Mutating an antibody Fv against ribosomal protein bS18

The target is small ribosomal subunit protein bS18 from the Patescibacteria group.

Target sequence: MQKPKRTGRTTTRAPKADKNLTFSYKRSGELRHFITEQGSILPRIKTGLSQKQQRRLAVAVKRARHLALLPFTQTV

Starting Fv, with heavy (HC) and light (LC) chains each numbered sequentially: VH: QVQLQESGPELVKPGASVKISCKASGYTFTNHSMSWVKQSNGKSLEWIGIINTKSGGANYNQKFKGKATLTVDQASSTAYMQLNSLTSEDSAVYYCVRIDSTTGSFDYWGQGTTLTVSS VL: DIVLTQSPSSIYASLGERVTLTCKASQDISKYLNWFQQKPGKSPKTLIYRTNRLQDGVPSRFSGGGSGQDYSLTISSLEFEDIGIYYCLQNFQAPYTFGGGTRLEIK

Predicted structure:
């Protein structure tokens, strides 16, 4: 799985992700590649996901947070 | 100091239910989730499930769905695990374990609750 | 379910010796691998989380490594207090699963 890149000074557009990539709340390790250490979901420009994939990512992350498999968004 | 204090040993008959408690102290209870682990024969460790102490949402190992129910009482900073329809195979030591929300580490363990189901 | 296979099942080693324990996962777990120590009659104690991150209060002689499916725990210089059973745990994918344990004894 391609890991999204995060930079503090410039925004670099990630390469397009595999169109067949899917998400599950049970695979929390894979979801972490698309969130910050504070738990925020990275935007599409950083994930390289399609609009549909990004929505499915958000659903999986929200469910994982509710079930204690991922943290809620934290302030720094 | 972070401490997880579990309820005392239980001796119960087959078919009964038991509710094990885990009283947390030394931290804000809703900031960290709680997991439960079964240890059989002093060796085998099995993850039972995890509960979000803020939302009350729980995720279970499929093996324990219907057997275990995880709940919390935020007011008393206490996590609970109820075990139903007990058999001799449920005889084990049960641990509560705090999951640090920042690191994901299983960082503090209760002292364990020994459950004996008489045959 | 992800199966973790620990080897060897028992280690007999001398004080001061370097000891390495192995944990193999049935699939890639992306370094979401943890190590615990359990002494007789005691609760498990976390040593390492996320493959190589040392839990607070754990001596620096403990270290972890690996990636993909293959992980290890190393004790750089064995001490008497290190006797016990060592377990690995993956928290990559629910249900979380433990290895069968490695018993460490000192000659």
């Amino acid at each position: 799985m391609q890991k999204p890149k995060r930079t503090g000074r410039t925004t670099t557009r990630a390469p397009k992700a595999d169109k067949n990539l899917t998400f599950s709340y049970k695979r929390s390790g894979e979801l972490r590649h698309f969130i910050t250490e504070q738990g925020s979901i990275l935007p599409r420009i950083k994930t390289g996901l399609s609009q549909k994939q990004q929505r499915r990512l958000a659903v999986a992350v929200k469910r994982a947070r509710h079930l204690a498999l991922l943290p809620f968004t934290q302030t720094v | 100091q972070v401490q997880l204090q579990e309820s005392g040993p239980e001796l119960v008959k087959p078919g009964a239910s038991v509710k094990i408690s885990c009283k947390a102290s030394g931290y804000t209870f809703t900031n960290h989730s709680m997991s439960w682990v079964k240890q059989s024969n002093g060796k085998s460790l099995e993850w039972i499930g995890i509960i979000n102490t803020k939302s009350g949402g729980a995720n279970y190992n499929q093996k324990f769905k219907g057997k275990a129910t995880l709940t919390v009482d935020q007011a008393s900073s206490t996590a609970y695990m109820q075990l139903n329809s007990l058999t001799s195979e449920d005889s084990a030591v049960y641990y509560c374990v705090r999951i640090d929300s920042t690191t994901g580490s299983f960082d503090y363990w209760g002292q364990g609750t020994t459950l004996t189901v008489s045959s | 379910d992800i199966v973790l296979t620990q080897s060897p099942s028992s280690i007999y080693a001398s004080l001061g010796e370097r000891v390495t324990l192995t944990c193999k996962a049935s699939q890639d777990i992306s370094k979401y691998l943890n190590w615990f120590q359990q002494k007789p009659g005691k609760s498990p104690k976390t040593l390492i989380y996320r493959t190589n991150r040392l839990q607070d209060g754990v001596p620096s002689r403990f270290s972890g490594g690996g990636s993909g499916q293959d992980y290890s725990l190393t004790i750089s210089s064995l001490e008497f207090e290190d006797i016990g059973i060592y377990y690995c745990l993956q928290n990559f994918q629910a249900p979380y699963t433990f290895g069968g344990g490695t018993r460490l004894e000192i000659k």

All structures and binding outcomes here are computed predictions, and none has been measured.

The first candidate carries LC Y32F and LC Y96G. In the starting design, our initial template, LC Y32 in CDR-L1 rests against target G29 and R32, while LC Y96 in CDR-L3 grazes target S28 and L69. The pair is predicted to diminish binding sharply, and no reliable pose emerges. Losing a hydroxyl or hollowing out CDR-L3 could each be responsible.

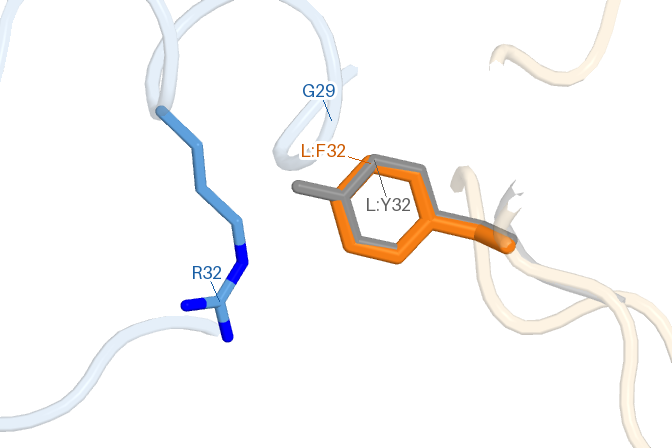
LC Y32F laid onto the template's pose by target G29 and R32, with the old side chain gray, the new one orange and target residues blue. The close-ups each come from a single predicted structure, whose polar contacts are dashed; only those that persist from model to model count as bonds in the text.

Next is HC N59H in CDR-H2, where the asparagine only brushes target Y25, L67 and L69. This comes out ahead in the prediction and becomes the template. Histidine packs against those residues, HC S33 and N52 gain contact with target F72, and HC N52 also meets target H66. A flat ring probably covers this hydrophobic patch better than a small amide.

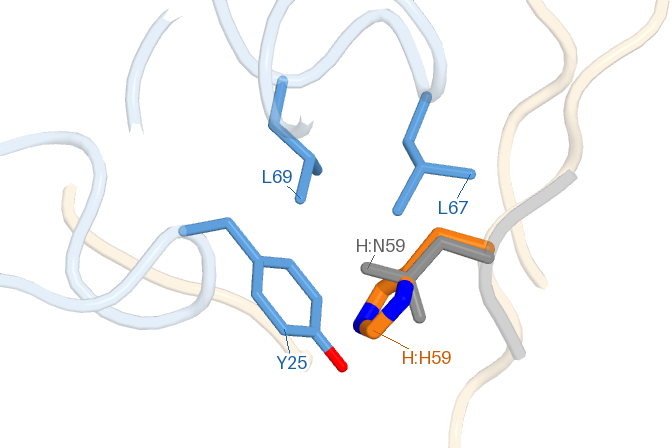
HC N59H with target Y25, L67 and L69.

HC N31S and HC S101Q follow. The backbone of HC N31 in CDR-H1 hydrogen-bonds to target T73, and HC S101 in CDR-H3 bonds to target T73 and the F72 backbone. The calculation disfavors the pair. HC S31 makes no lasting contact, the glutamine shifts to target L70 and P71, and HC S33, N52 and K54 lose target F72. Glutamine may be too long for the original hydrogen bonds.

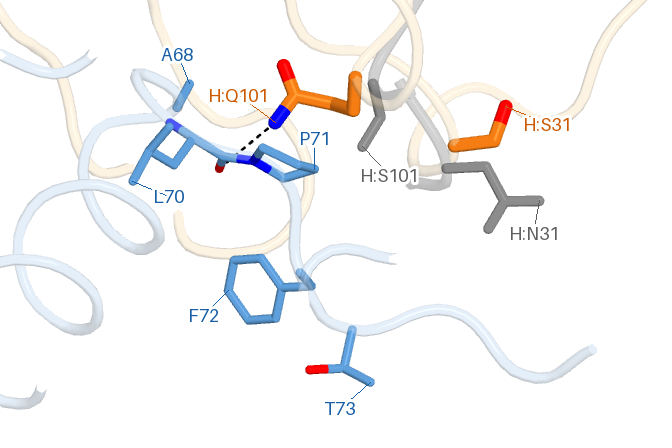
HC S101Q and N31S with target L70, P71, F72 and T73.

Another candidate changes that same serine, HC S101N, and adds HC G104W at a CDR-H3 glycine with no stable target contact. It is predicted to boost binding, and both mutations join the template. Asparagine keeps the serine's bonding partners, adds the target T73 backbone, and packs against target P71 and T73. Tryptophan lies across target R32, L69, L70 and P71. LC Y32 gains a hydrogen bond to target R32, though HC H59 loses target L67. Added hydrogen bonding and buried nonpolar surface may both contribute.

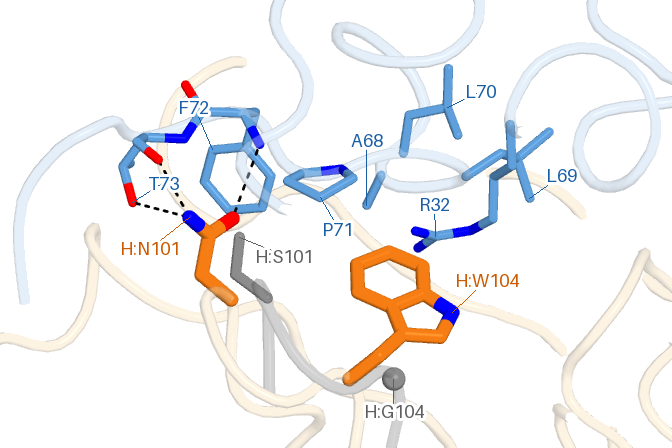
HC S101N and G104W with target R32 and A68 through T73.

Now take HC I50T, A58M and N101T together. In CDR-H2, HC I50 sits against target A68 and HC A58 skims target L67, while HC N101 holds target P71 through T73. The candidate comes out far behind in the prediction. HC T50 hardly reaches target A68, methionine adds no contact, and HC T101 touches target F72 without hydrogen bonding. Thinner packing and the missing bonds are plausible causes.

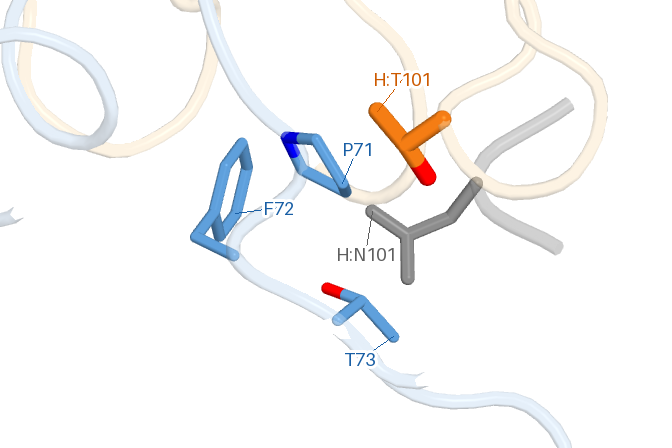
HC N101T with target P71, F72 and T73.

HC N31T, LC R53N and LC F92L arrive as a set. HC N31 bonds to target T73, LC R53 in CDR-L2 forms a salt bridge with target E37, and LC F92 in CDR-L3 meets target G29 through packing and a backbone hydrogen bond. By the model, this set is much less likely to bind. The backbone bonds at the mutated sites survive, but the salt bridge disappears, as does the bond from HC N101 to target F72. The cost cannot be assigned to one mutation.

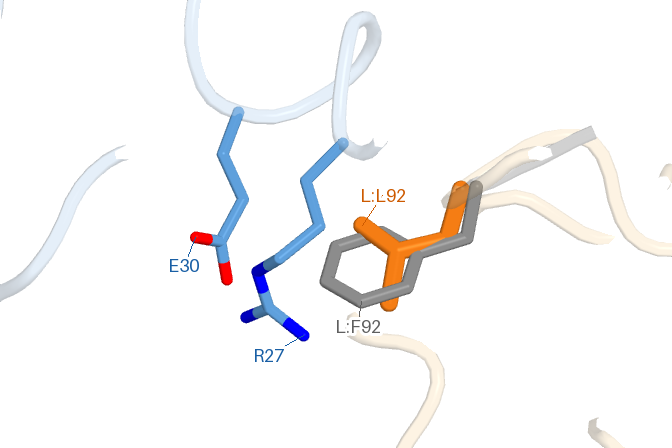
LC F92L with target R27 and E30, the old binder laid onto the new pose.

The next combination is HC S33E, HC G57N and LC R53Y. HC S33 in CDR-H1 touches target F72, HC G57 in CDR-H2 lies at the edge of target H66 and L67, and LC R53 pairs with target E37. The calculation strongly disfavors it and yields no trustworthy pose. Placing a charge beside a phenyl ring may be costly, but there are no contacts to confirm that.

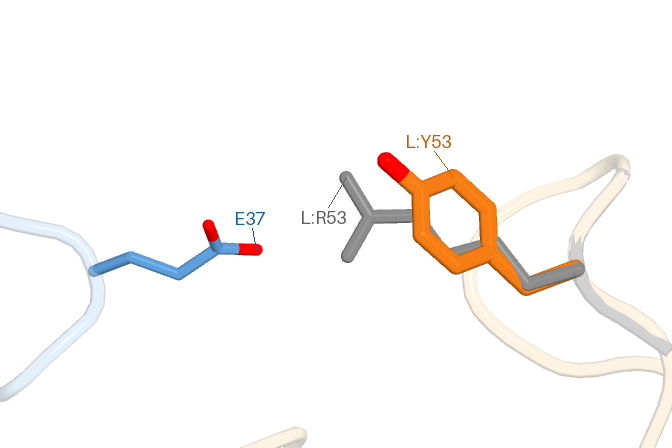
LC R53Y laid onto the template's pose near target E37.

HC N31S and LC F92L return, this time with the reversion HC H59N. The template residues contact target T73, G29 and L69, respectively. The result is predicted to be highly deleterious. HC N59 still reaches target L69 and LC L92 retains its backbone bond, but HC S31 loosens from target T73, HC S55 loses the target H66 side chain, and HC N101 loses its bond to target F72. Undoing the favored histidine probably explains part of the drop.

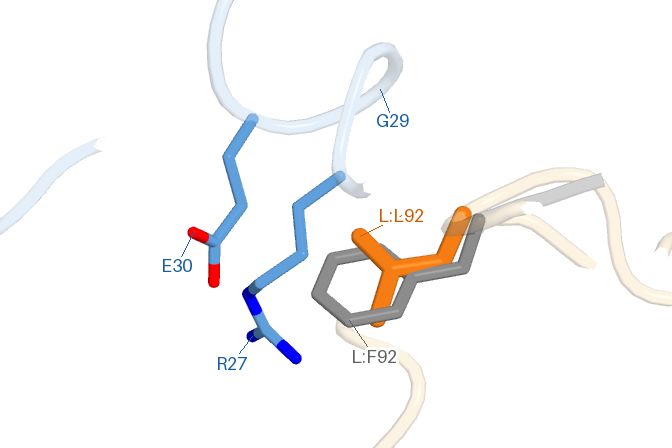
LC F92L with target R27, G29 and E30, the old binder laid onto the new pose.

HC G57T and LC R53Q replace the glycine bordering target H66 and L67 and an arginine bridging to target E37. Predicted binding falls steeply. Threonine does pack against target H66 and L67, yet HC N52 loses its bonds to the target R65 and H66 backbone, and glutamine makes no persistent contact. The added bulk may displace CDR-H2, although the lost charge could also matter.

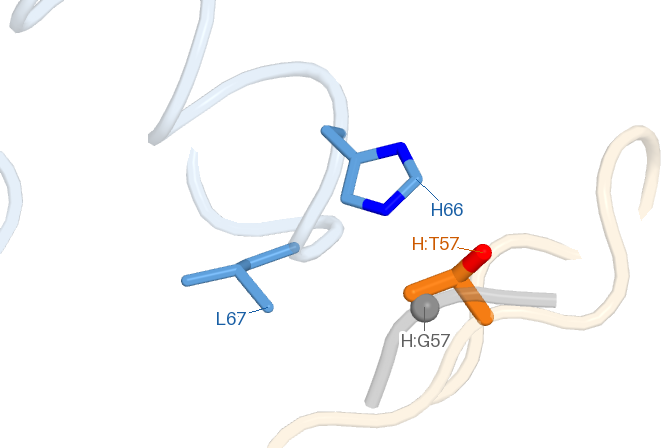
HC G57T with target H66 and L67.

Back in CDR-H3, HC N101Y and W104F alter the asparagine bonded to target F72 and T73 and the tryptophan covering target R32 and L69 through P71. The pair comes out behind in the prediction. Tyrosine only skims target P71 and F72, while phenylalanine keeps the hydrophobic contacts but misses target R32. This suggests that a compact polar residue suits the first site and a broader ring the second.

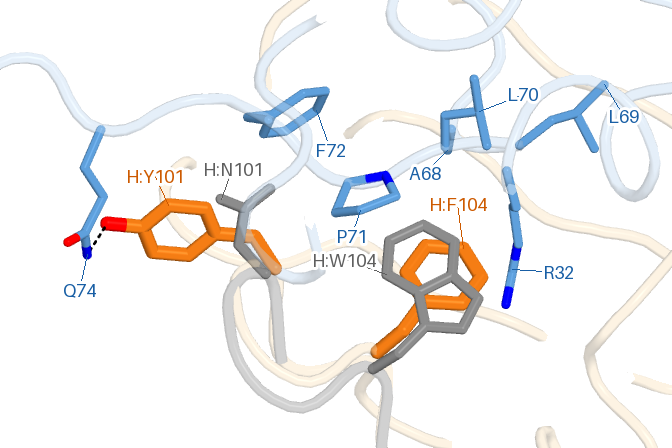
HC W104F and N101Y with target R32, L69, L70, P71 and F72.

HC S33R and HC S55R put arginines where one serine touches target F72 and the other, in CDR-H2, hydrogen-bonds to the backbone and side chain of target H66. The model finds this candidate far less likely to bind and cannot place it with confidence. Long cationic side chains may crowd these sites or be repelled by a target already rich in arginine and lysine.

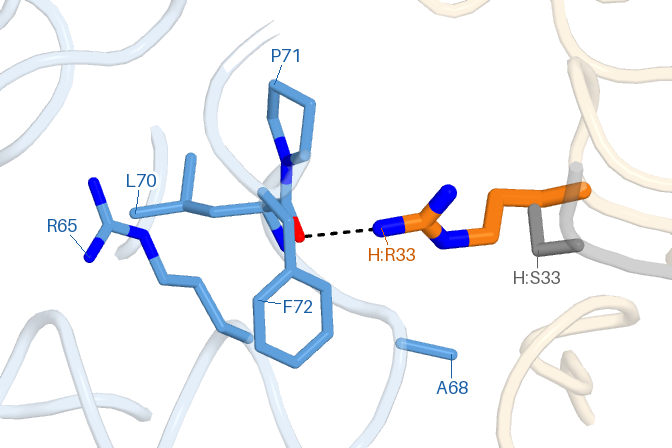
HC S33R with target R65, A68, L70, P71 and F72.

Adjacent CDR-H2 residues change in HC I50M and I51F. The first isoleucine packs against target A68, which the second scarcely reaches. The mutations are predicted to diminish binding. Their own contacts stay much the same, so these do not explain the result. Farther away, HC S33 loses target F72 and HC N101 trades some contact with target T73 for Q74, suggesting an indirect rearrangement.

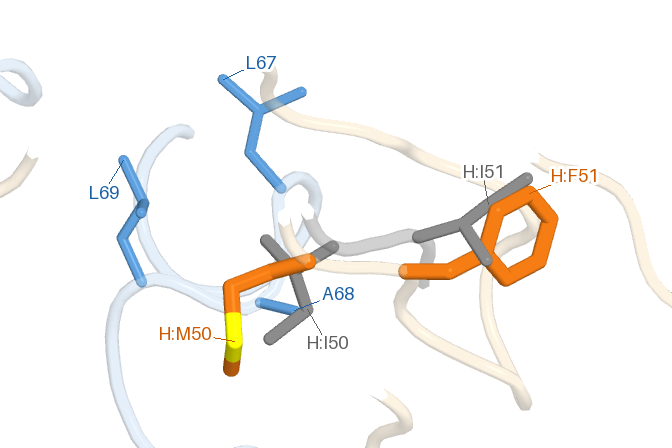
HC I50M and I51F with target L67, A68 and L69.

HC G57D is then paired with LC R50M. The glycine borders target H66 and L67, and LC R50 in CDR-L2 makes its own salt bridge to target E37. This is heavily disfavored by the calculation, with no dependable pose. An acid beside a leucine and the removal of a charge partner are both reasonable suspects.

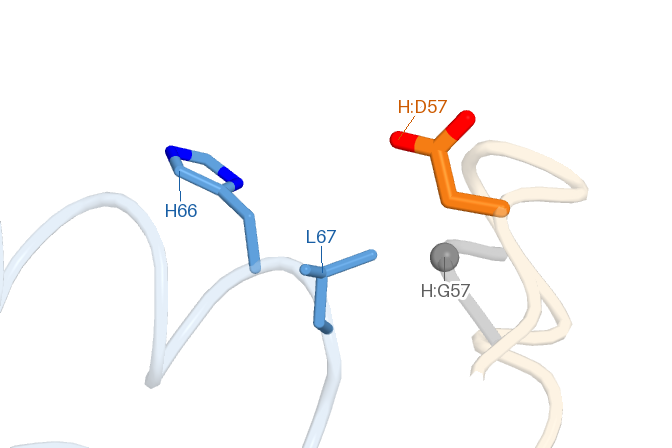
HC G57D laid onto the template's pose by target H66 and L67.

HC D107S, LC N91G and LC F92Y come next. Neither HC D107 in CDR-H3 nor LC N91 in CDR-L3 consistently touches the target, while LC F92 packs and backbone-bonds with target G29. The set is predicted to be beneficial and becomes the template. Tyrosine preserves those contacts and adds a hydrogen bond to the target G29 backbone. HC H59 regains target L67, and HC T102 bonds to target T75. The new hydroxyl is a tempting explanation, but the other mutations could help by reshaping the loops.

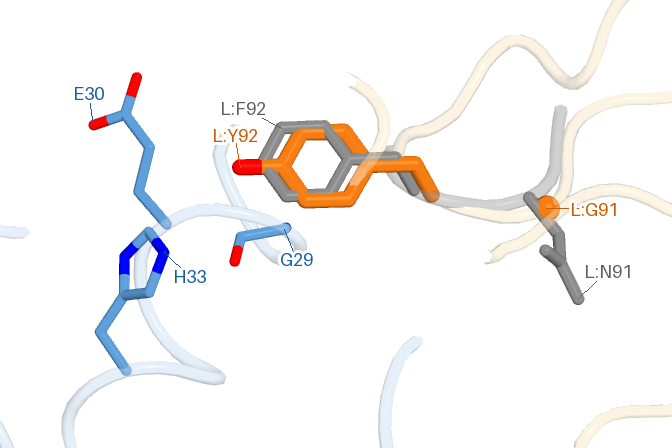
LC F92Y and N91G with target G29, E30 and H33.

HC N52K is tested alone. This CDR-H2 asparagine bonds to the backbone of target R65 and H66 and nestles against target H66, A68 and F72. The mutation is predicted to diminish binding greatly. Lysine retains the packing and the bond to target R65 but drops the one to H66, while HC N31 loses its bond to target T73 and HC S33 and K54 lose target F72. The short amide probably sets a spacing that lysine cannot match.

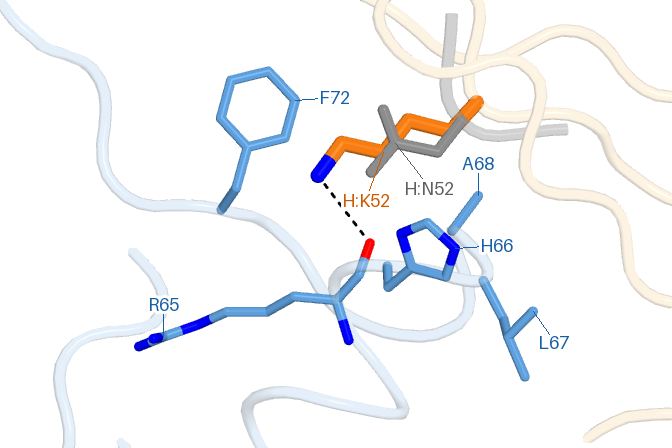
HC N52K with target R65, H66, A68 and F72.

HC N31S now appears by itself, at a residue that bonds to target T73 and leans on target T75. It is predicted to be neutral, and the template stays. Serine keeps the backbone bond, which likely explains the tolerance. The bond from HC T102 to the target T75 side chain and the bridge from LC R53 to target E37 vanish without evident cost. Earlier losses involving HC N31S therefore probably owe more to its companions, though the templates differ.

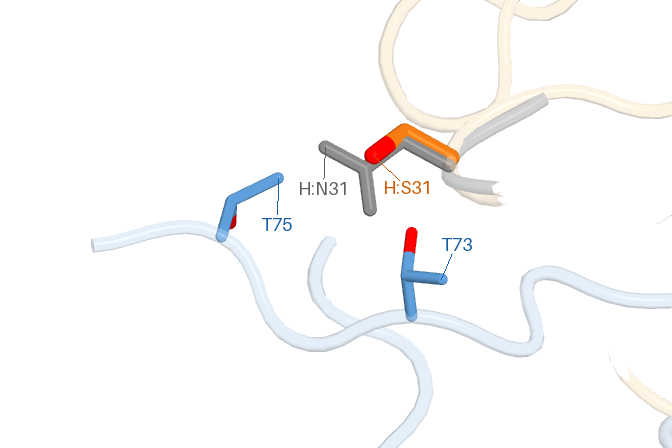
HC N31S with target T73 and T75.

Another candidate combines HC N52S, LC Y32F and LC Y92N. HC N52 grips the target R65 and H66 backbone, while the tyrosines bond to and pack against target R32 and G29, respectively. It lands far behind in the prediction, and the pose moves. Serine retains only target A68, phenylalanine packs against target G29 and R32 without a hydrogen bond, and LC N92 bonds to the target backbone from S28 to E30. Lost polar anchors at HC 52 and LC 32 may outweigh those new bonds.

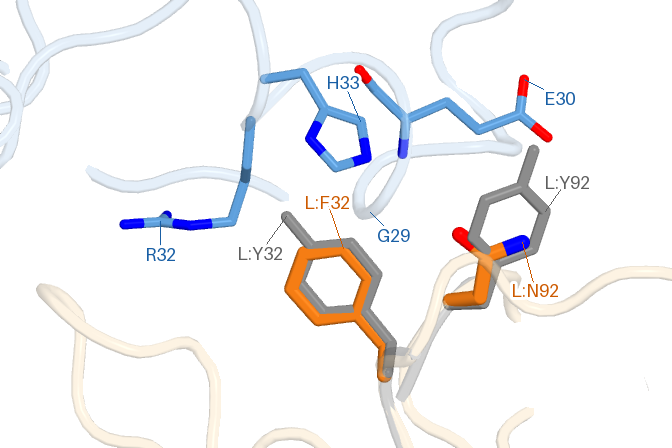
LC Y92N and Y32F with target G29, E30, R32 and H33, the old binder laid onto the new pose.

HC A58W, LC Y32W and LC R50H change residues that respectively graze target L67, bond to target R32 and pair with target E37. The calculation disfavors them by a wide margin. HC W58 remains marginal, LC W32 packs against target R32 without the hydrogen bond, and LC H50 loses the salt bridge. Larger rings apparently do not compensate for the missing polar interactions.

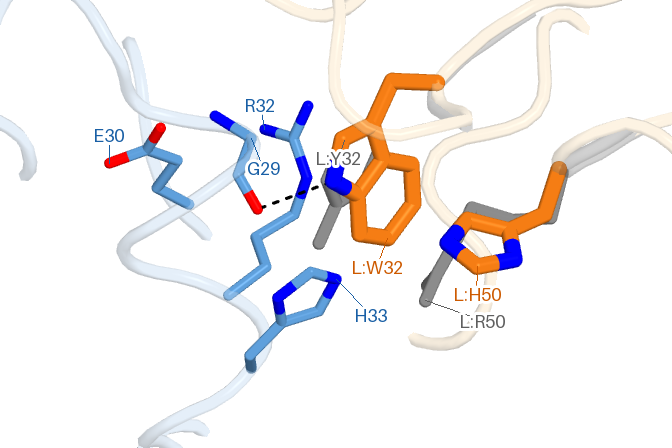
LC Y32W and R50H with target G29, E30, R32 and H33, the old binder laid onto the new pose.

The best design overall carries HC N59H, S101N, G104W and D107S with LC N91G and F92Y. It is predicted to bind far better than the start, with a confidently modelled interface.

Final sequence: VH: QVQLQESGPELVKPGASVKISCKASGYTFTNHSMSWVKQSNGKSLEWIGIINTKSGGAHYNQKFKGKATLTVDQASSTAYMQLNSLTSEDSAVYYCVRIDNTTWSFSYWGQGTTLTVSS VL: DIVLTQSPSSIYASLGERVTLTCKASQDISKYLNWFQQKPGKSPKTLIYRTNRLQDGVPSRFSGGGSGQDYSLTISSLEFEDIGIYYCLQGYQAPYTFGGGTRLEIK

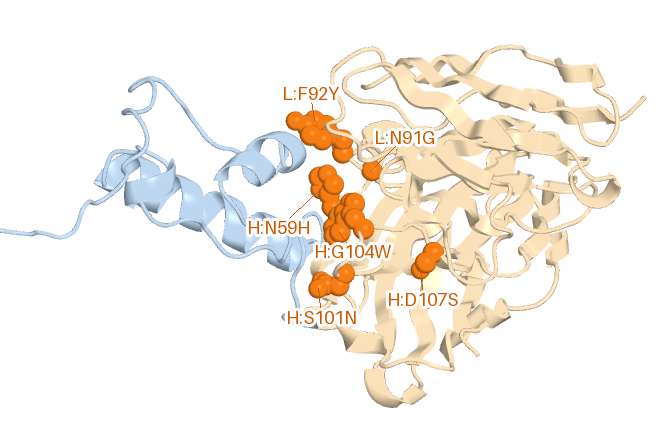
The final complex, with the target pale blue, the binder pale orange and side chains that differ from the start as orange spheres.

Against this target, the predictions favor rings over the hydrophobic stretch from target L67 to P71: histidine at HC 59 and tryptophan at HC 104, with HC I50 against target A68. Around them, they favor compact polar residues, namely HC N52 and S55 at target R65 and H66, HC S33 at target F72, and HC N101 at target F72 and T73. On the light chain, they favor tyrosines at LC 32 and 92 for target R32 and G29, and arginines at LC 50 and 53 near target E37, although the LC R53 bridge seems dispensable in one candidate.

The predictions argue against long charged residues at HC 33, 52 and 55, replacing HC G57, bulkier residues at HC 101, and giving up hydrogen bonds for extra packing. Only the preferences at HC 52 and 59 and the tolerance for serine at HC 31 rest on single mutations, while the rest are inferred from combinations.